A nanobody against an EthD domain protein: seventeen residues of context for one tryptophanPlease disregard the title line above, which was a drafting slip. The document starts here.

Fitting a nanobody to the helical face of an EthD domain protein

The most distinctive residue of this site is a tryptophan. It lies on a helix of the target, an EthD domain-containing protein from the fungal family Herpotrichiellaceae, among lysines, alanines, a leucine and a tyrosine. Strands beside the helix add small and greasy residues, and a second helical stretch adds a methionine, an arginine and acidic side chains. A binder here must therefore satisfy both oily surface and charge. The binder is a nanobody, a single antibody domain that reaches its target through three loops, CDR1, CDR2 and CDR3. All structures and outcomes below are computed, and no experiment has confirmed them.

Target: MHTTFAFLVKQPHLSTQEFITYYETKHIPMINRLAGPENQPLVYKRRYTHRDDPAFVFVTASVDASGAPVSTTTGSHGDDGATAHGSKVEAHPGNIDFDVMTEIGFADKEGKARWLAALYQGENAKLVMEDEARFIWRERTRAVVVEEFVSFG
Starting nanobody: QVQLQESGGGLVQAGGSLRLSCAASGRTSDDYAIGWFRKAPGKEREFVAAIFLDVGVAYYADSVKGRFAFSRDNAKNTVYLQMNSLKPEDTAVYYCVAANYFFMASEDEKDWKYWGQGTQVTVSS

This is the structural model for those sequences.
């Protein structure tokens, strides 16, 4: 399995719902069409953070080495759950700095190569770039190839 | 950070060939794209070509398609740009560039974080 994650940030003028609607109903179908049925990924999942909605964002209270409250870090691991009496850390919903995590998985690197070659042939690369600019803040987008470990899956 | 070193520029007659090299050092991984921009006198920088390192997929500006091609030395962290059928209008300083890229083509110079110092290519008529 060869898996890539992309972390996309919506254009500032879009609401979260406008962003989701465009990605799901316009951009994804265009990508699938340009890639063609023989070159589809095995996994093509979008996980939206809804970072503007407090119901979707968790923060963990933290203190510094002096015991003073600090800004919360979203996505912290290994939190011991301790909260000093009388100390509070304000929630920071904006600590999550992307609007969607897109997972794209292939059986191997050759599958990814065919998918990318289809997307970048002819005029396709220009079409992809122009469409991305309509809803994605490209300058803030990041991607990483990951090594995956699974327990009981 | 990534450091890039170009080589292989020079003077060639129209119709000739050159091979540019870009050696990457520092923090490099398979999730980088390596590319080339060029700057001709009196013109703005323009995109030439790029390759995704992890899969070897390349894309090219229309003006160089069919004439320029990437290759890679897997034993070295080096990519090559083979430039064939060179024309006087290919005369420029060529810059190797790098960025962390997947799934997003870019011909915009602001999307490329790392830049080499440039190598001169001169094509005489």
């Amino acid at each position: 399995m060869h898996t890539t994650f992309a972390f996309l940030v919506k254009q500032p003028h879009l609401s979260t719902q406008e962003f989701i609607t465009y990605y799901e109903t316009k951009h994804i179908p265009m990508i699938n069409r340009l890639a063609g049925p023989e070159n589809q990924p095995l996994v093509y999942k979008r996980r939206y953070t809804h970072r503007d909605d407090p119901a979707f964002v968790f923060v963990t209270a933290s203190v510094d080495a002096s015991g003073a409250p600090v800004s919360t870090t979203t996505g912290s691991h290994g939190d011991d759950g301790a909260t000093a009496h009388g100390s509070k850390v304000e929630a920071h919903p904006g600590n999550i700095d992307f609007d969607v995590m897109t997972e794209i998985g292939f059986a191997d690197k050759e599958g990814k190569a065919r998918w990318l070659a289809a997307l970048y042939q002819g005029e396709n690369a220009k079409l992809v770039m122009e469409d991305e600019a309509r809803f994605i803040w490209r300058e803030r987008t990041r991607a990483v190839v990951v090594e995956e470990f699974v327990s009981f899956g | 950070q990534v450091q890039l070193q170009e080589s292989g520029g020079g003077l060639v007659q129209a119709g000739g060939s050159l091979r540019l090299s870009c050696a990457a050092s520092g923090r490099t991984s398979d999730d980088y794209a390596i590319g080339w921009f060029r700057k001709a006198p009196g013109k703005e920088r323009e995109f030439v070509a790029a390759i995704f390192l992890d899969v070897g997929v390349a894309y090219y500006a229309d003006s160089v398609k069919g004439r320029f091609a990437f290759s890679r030395d897997n034993a070295k962290n080096t990519v090559y740009l083979q430039m064939n059928s060179l024309k006087p209008e290919d005369t420029a300083v060529y810059y190797c560039v790098a960025a962390n890229y997947f799934f997003m083509a870019s011909e915009d110079e602001k999307d490329w974080k790392y830049w080499g110092q440039g190598t001169q290519v001169t094509v005489s008529s």

Numbering runs sequentially along each chain. The tryptophan is W115, and its helix also presents K109, K112, A113, L116, A117 and Y120. In the starting design, F52, V55, V57 and Y59 of CDR2 lay along this helix, while D30 and D54 formed salt bridges with K109 and K112. From CDR3, F102 and F103 reached the strands, M104 met E132, R138 and T141, and K110 and D111 paired with E139 and R138. Each variant below was built on the best design so far, called the parent.

The first variant carried F to D at position 103, in CDR3. Under this edit, the predicted affinity of the binder moved downward, and the parent was kept. In the parent, F103 packed against T4, I104, K112, W115 and L116 of the target. The variant's pose was too uncertain for the new contacts of D103 to be read. A likely reason for the loss is that a small, charged aspartate cannot replace a large aromatic ring against so greasy a surface.

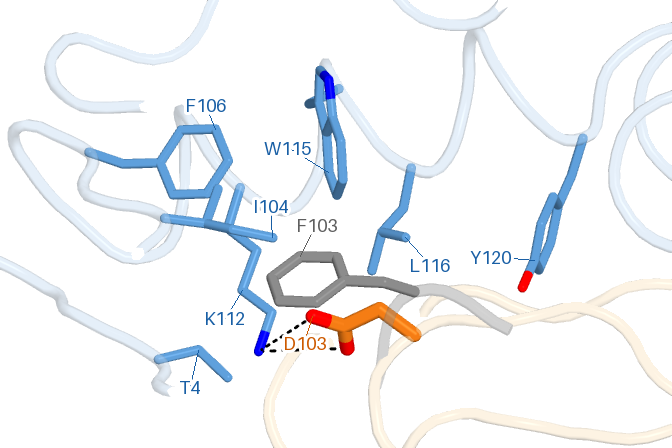
F to D at position 103, with the old side chain in gray, the new one in orange and target residues including I104, K112, W115 and L116 in blue. Throughout, dashed lines are the polar contacts of just the one model drawn; the description keeps to bonds found in a majority of the models.

The next variant combined F to Y at position 52, F to I at position 103 and A to G at position 105. In silico, the three edits together should lower affinity for the target, so the parent stayed. F52 had packed on L116 and Y120, and F103 had held the contacts just described. A105 had touched Y120 and A125, and its backbone had hydrogen-bonded to Y120 and R138. The variant's placement was again unreliable, so its contacts explain nothing. All three edits trimmed or altered groups at the interface, and the loss cannot be assigned to any one of them.

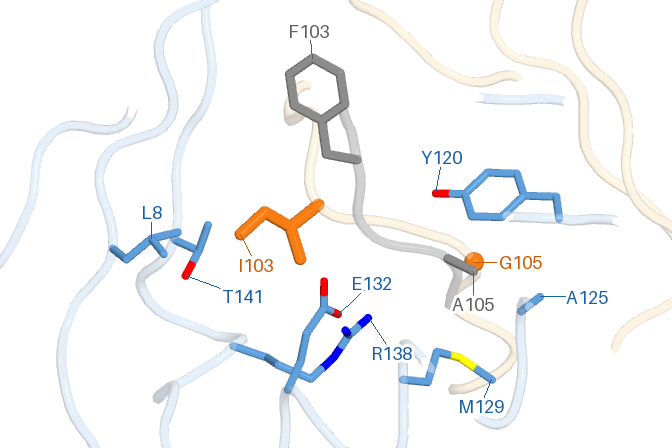
F to I at position 103 and A to G at position 105, laid onto the parent's pose, with target residues including Y120, A125, M129 and R138.

The following variant carried F to A at position 102, in CDR3. Computationally, the binder carrying this edit bound far more favorably than the running best, and it became the new parent. F102 had packed on T4, A143 and V145. A102 gave up those contacts, but its backbone hydrogen-bonded to K112. Elsewhere, D54 gained a hydrogen bond to H2 and packing on K112 and V145, while Y59 lost its contact with Y120 and F103 its contact with K112. The smaller side chain may have let the loop sit closer to the target, which would suit the new backbone bond.

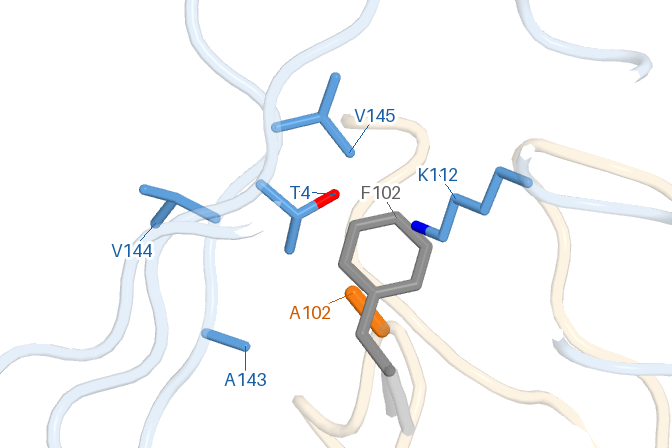
F to A at position 102, with target residues T4, K112, A143, V144 and V145.

The next variant combined D to S at position 31 in CDR1 with A to I at position 105 and K to D at position 113 in CDR3. Predicted binding after these edits was stronger, and all three were carried forward. D31 had packed on V144, and S31 made no steady contact. I105 kept the backbone hydrogen bond to Y120 and the packing on that residue, but lost M129. K113 had touched nothing steadily, whereas D113 formed a salt bridge with R142. Y59 also regained Y120 and added A125. The new pairing of opposite charges is a plausible contributor, though the edits arrived together and their shares are unknown.

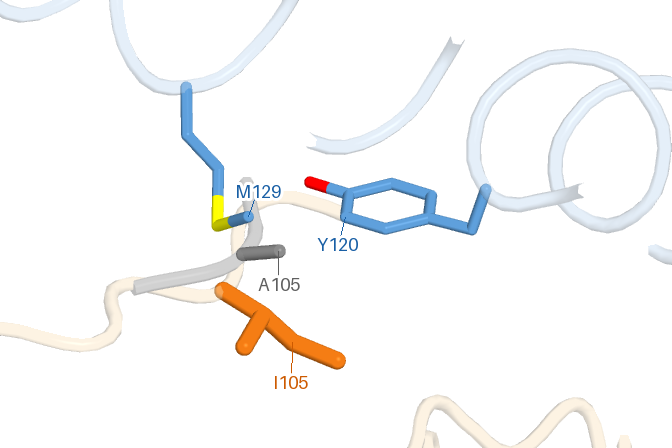
A to I at position 105, with target residues Y120 and M129.

Another variant carried D to R at position 108, in CDR3. With this edit, the binder was predicted to hold the target just as tightly, and the parent was retained. D108 had made no steady contact, while R108 formed a salt bridge with the target's E139. The charges are well matched, yet the pair brought no predicted gain. Perhaps the cost of drawing both groups away from water offset the attraction.

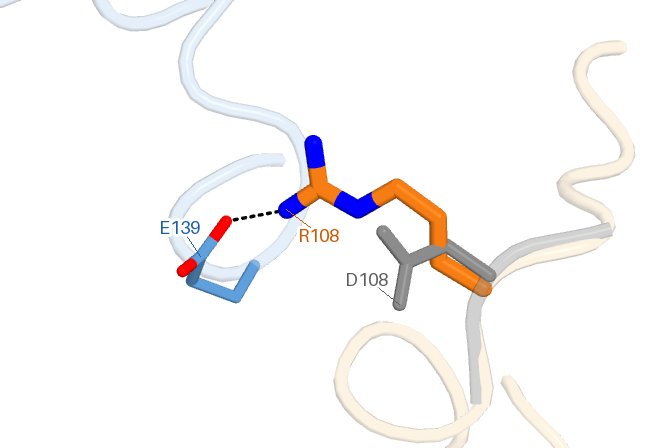
D to R at position 108, with target residue E139.

The next variant carried A to T at position 33, in CDR1. Under this edit, the predicted affinity of the binder moved upward, and T33 joined the parent. Neither alanine nor threonine touched the target steadily at this position. The visible changes were nearby: the side chain of S31 gained a hydrogen bond to the backbone of V145, and D54 again packed on V145. The effect was therefore probably indirect, with the larger, polar threonine favoring a slightly different arrangement of the loops.

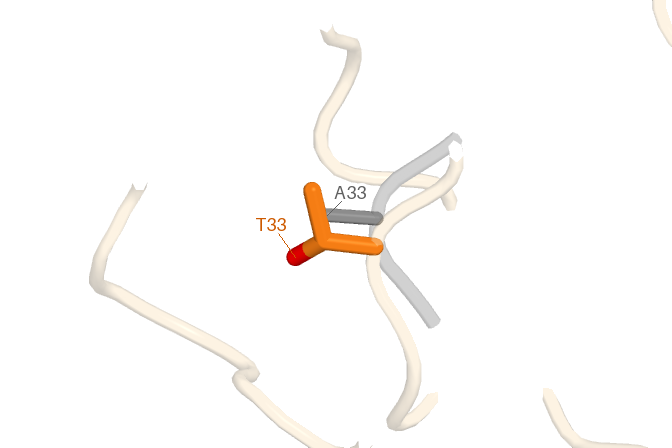
A to T at position 33, where no target residue is close enough to be drawn.

The variant that followed combined D to E at position 54, A to W at position 102 and F to L at position 103. In silico, this combination should lower affinity for the target, and the parent was kept. E54 retained the hydrogen bond to H2 and the salt bridge with K112, but lost packing on H2, K112 and V145 and touched K109 instead. W102 packed on R138 and T141, without the backbone hydrogen bond to K112 or the contact with A143. L103 kept I104 and W115, gained T4, and lost A6 and A143. S31 also lost V144 and V145. The bulk of tryptophan may have disturbed the loop, but the three edits cannot be separated.

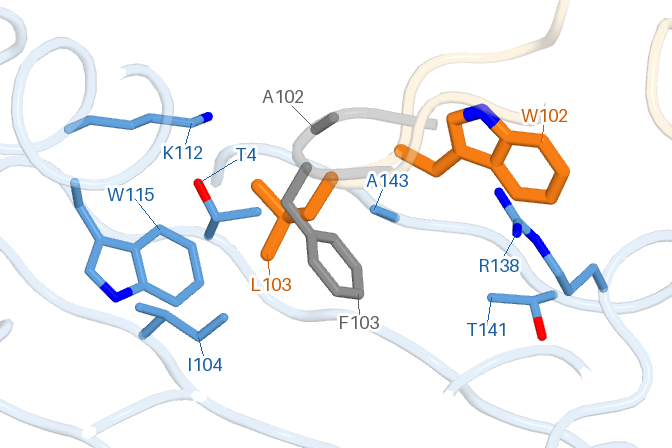
A to W at position 102 and F to L at position 103, with target residues including I104, K112, W115, R138 and A143.

Next came E to P at position 107, in CDR3. Computationally, the binder carrying this edit bound comparably to the running best, and the parent did not change. Both E107 and P107 packed on M129. New contacts appeared elsewhere, including a salt bridge between D62 and K126, packing of F103 on L8 and packing of S106 on R138, without a predicted benefit. Since the contact with M129 survived the loss of charge, that charge probably mattered little.

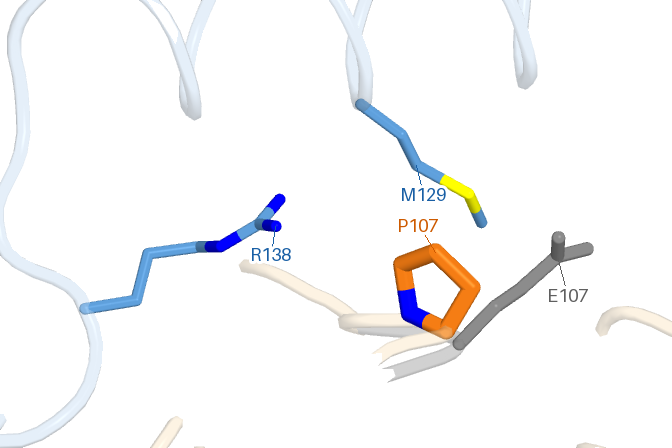
E to P at position 107, with target residues M129 and R138.

A further variant carried I to M at position 34, in CDR1. Predicted binding after this edit was the same, and the parent remained. Neither side chain touched the target steadily. The backbone of I105 gained a hydrogen bond to R138, while M104 lost its packing on R138 and S106 its hydrogen bond to that residue. Isoleucine and methionine are both greasy and similar in size, which fits the lack of effect.

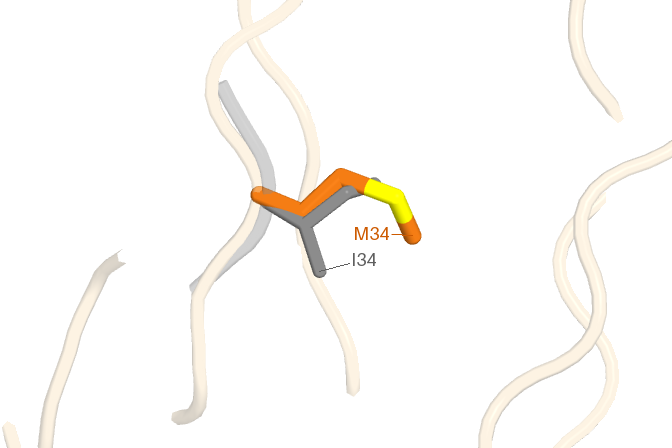
I to M at position 34, where no target residue is close enough to be drawn.

The next variant carried V to L at position 55, in CDR2. With this edit, the binder was predicted to hold the target less tightly, and the parent was kept. V55 packed on K109, K112 and A113, and L55 packed on the same three residues. The differences lay elsewhere: S31 lost V144, and D54 lost both its hydrogen bond to H2 and its packing there. The extra length of leucine may have shifted the neighboring loops slightly.

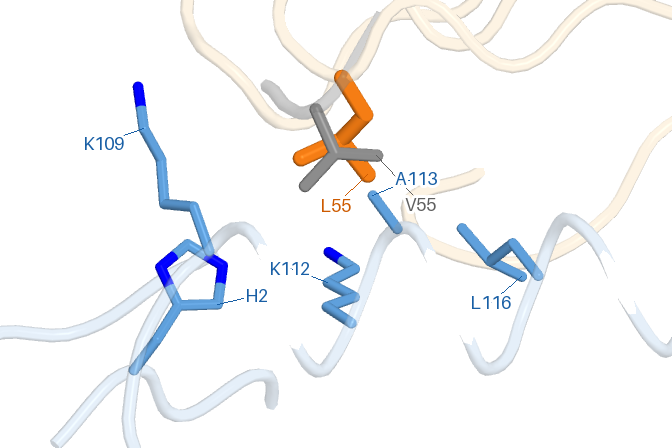
V to L at position 55, with target residues H2, K109, K112, A113 and L116.

Then came D to V at position 111, in CDR3. Under this edit, the predicted affinity of the binder did not move, and the parent stayed. D111 had packed on R138, formed a salt bridge with it, and hydrogen-bonded through its side chain to the backbone of E139. V111 kept only packing, on R138 and E139. Losing a salt bridge at no predicted cost suggests that this one contributed little on balance, perhaps because the acidic E139 lies so close.

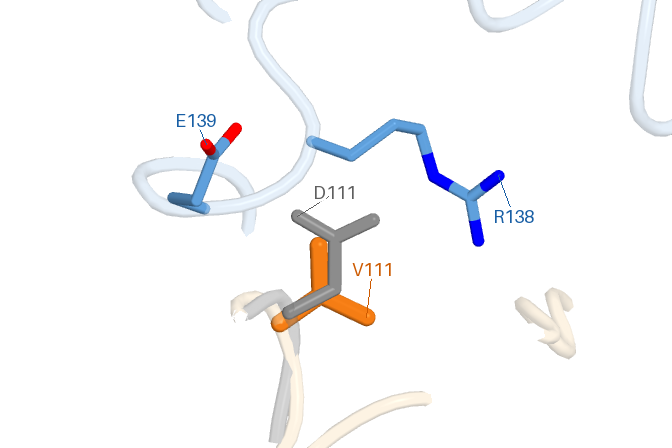
D to V at position 111, with target residues R138 and E139.

The following variant combined V to R at position 57, Y to H at position 59 and S to I at position 106. In silico, these edits together should lower affinity for the target by a large margin, and the parent was retained. V57 had packed on A113, L116 and A117, Y59 on Y120, A125 and M129, and S106 had hydrogen-bonded to R138. The variant's pose was too uncertain to show what replaced them. A long, charged arginine seems a poor match for the greasy patch under V57, but no single edit can be blamed.

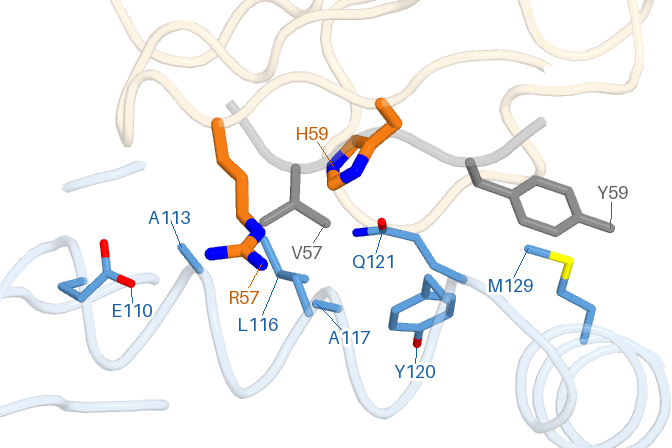
V to R at position 57 and Y to H at position 59, with target residues including A113, L116, Y120 and M129.

Another variant carried Y to F at position 59, in CDR2. Computationally, the binder carrying this edit bound comparably to the running best, and the parent was unchanged. Both Y59 and F59 packed on Y120, A125 and M129. The edit removes only a hydroxyl group, so the aromatic ring appears to do the work here.

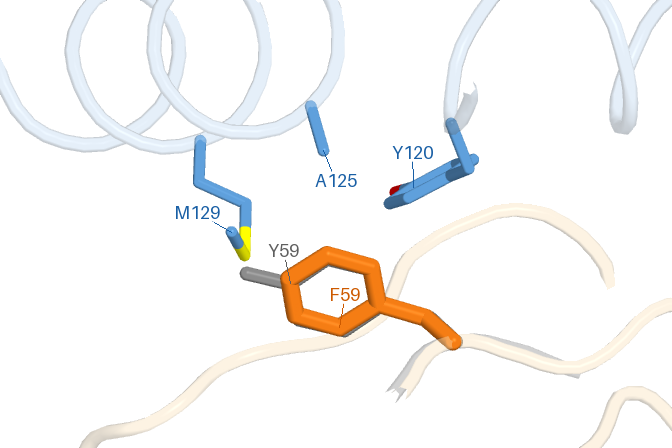
Y to F at position 59, with target residues Y120, A125 and M129.

The next variant carried E to Q at position 107. Predicted binding after this edit was the same, and the parent was kept. Q107 packed on M129 just as E107 had. Glutamine is close to glutamate in size but has no charge, so this result agrees with the proline variant: a negative charge seems unnecessary here.

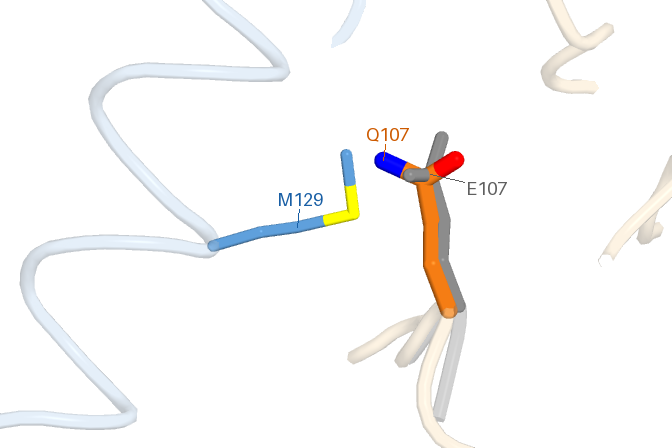
E to Q at position 107, with target residue M129.

A variant with F to Y at position 52, in CDR2, tested alone an edit seen earlier in combination. With this edit, the binder was predicted to hold the target far less tightly, and the parent stayed. Y52 kept the packing on L116 and Y120 and even added a hydrogen bond to Y120. Meanwhile S31 lost V144 and V145, and D54 lost its packing on H2. These changes do not fully explain so large a drop. One possibility is that the added polar hydroxyl is costly in a largely greasy setting.

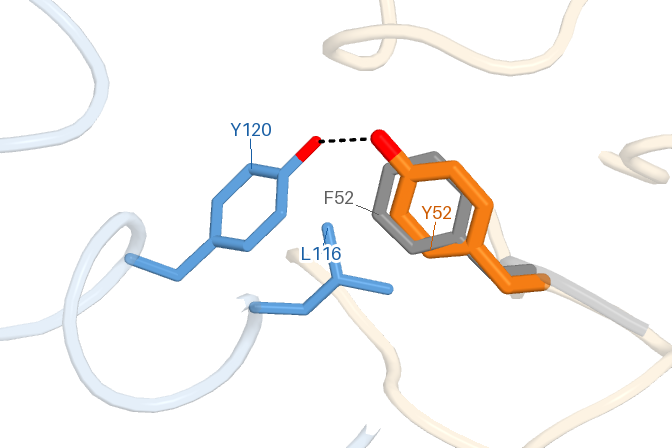
F to Y at position 52, with target residues L116 and Y120.

Next, one variant combined S to F at position 106, E to M at position 107 and D to V at position 113. Under these edits, the predicted affinity of the binder moved far downward, and the parent was kept. F106 packed on R138 but lost the hydrogen bond of S106, and M107 still packed on M129. V113 had no steady contact, so the salt bridge from D113 to R142 was gone. S31 again lost V144 and V145. The missing charge pair may have contributed, but the edits were not tested apart.

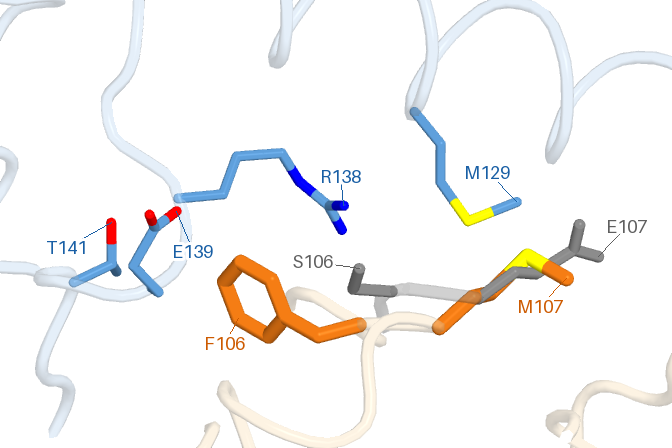
S to F at position 106 and E to M at position 107, with target residues M129, R138, E139 and T141.

Another variant combined Y to W at position 59, A to V at position 102 and M to F at position 104. In silico, this combination should lower affinity for the target, and the parent was retained. W59 kept every contact of Y59 and added Q121. V102 kept the backbone hydrogen bond to K112 and the packing on A143, and added T4. F104 met the same E132, R138 and T141 as M104. Yet S31 lost V144 and V145, and D54 lost its hydrogen bond to H2. The added bulk may have strained the fit, though which side chain was responsible is unknown.

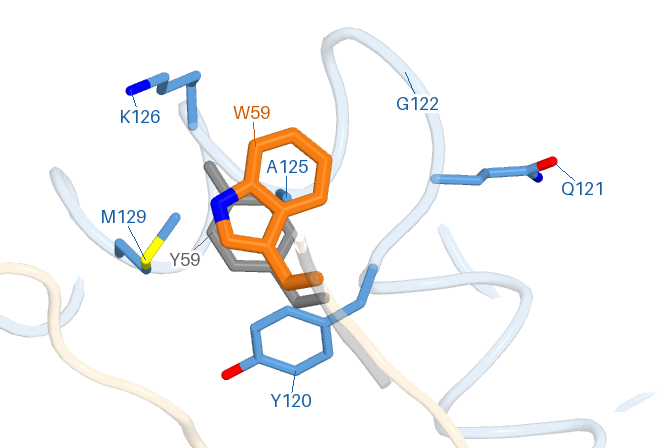
Y to W at position 59, with target residues including Y120, Q121, A125 and M129.

The best design overall was therefore the parent that had gained T33. It differs from the starting nanobody by S31, T33, A102, I105 and D113, and its predicted binding is far stronger.

Final design: QVQLQESGGGLVQAGGSLRLSCAASGRTSDSYTIGWFRKAPGKEREFVAAIFLDVGVAYYADSVKGRFAFSRDNAKNTVYLQMNSLKPEDTAVYYCVAANYAFMISEDEKDWDYWGQGTQVTVSS

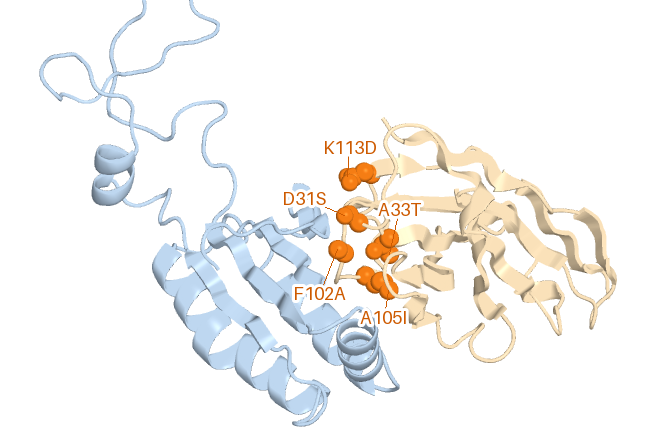
The whole final complex, with the target in pale blue, the binder in pale orange and the side chains that differ from the start as orange spheres.

Taken together, the predictions favor a binder that lays greasy side chains along the target's W115 helix. Position 52 calls for phenylalanine, since tyrosine alone was costly. Position 59 appears to need an aromatic ring, with or without a hydroxyl. Position 55 favors valine over the longer leucine. Position 103 favors a large aromatic side chain over aspartate. Isoleucine and leucine there appeared only in weaker combinations, so their own effects remain open. Position 57 suits a small greasy residue by its contacts, but arginine was tried only alongside other edits.

Position 102 favors a small side chain. Alanine gave a large predicted gain over phenylalanine, and the variants with tryptophan or valine were weaker, though in mixed company. Aspartate at position 54 serves K112 and H2, and aspartate at position 113 can pair with R142. Both are sensible choices, but neither was isolated. Charge alone is not a reliable guide: a new salt bridge from position 108 added nothing, and losing one at position 111 cost nothing. Position 107 tolerated proline and glutamine as well as glutamate.

Finally, residues without direct contacts deserve attention. Threonine at position 33 helped without touching the target, while S31 nearby came to meet V144 and V145. After that, every weaker variant with a readable pose lost the S31 contact with V144. This is an association, not a proven cause, but it favors checking that an edit leaves the CDR1 contacts in place. The things to avoid are charge against the greasy helix, added bulk at position 102 and a hydroxyl at position 52.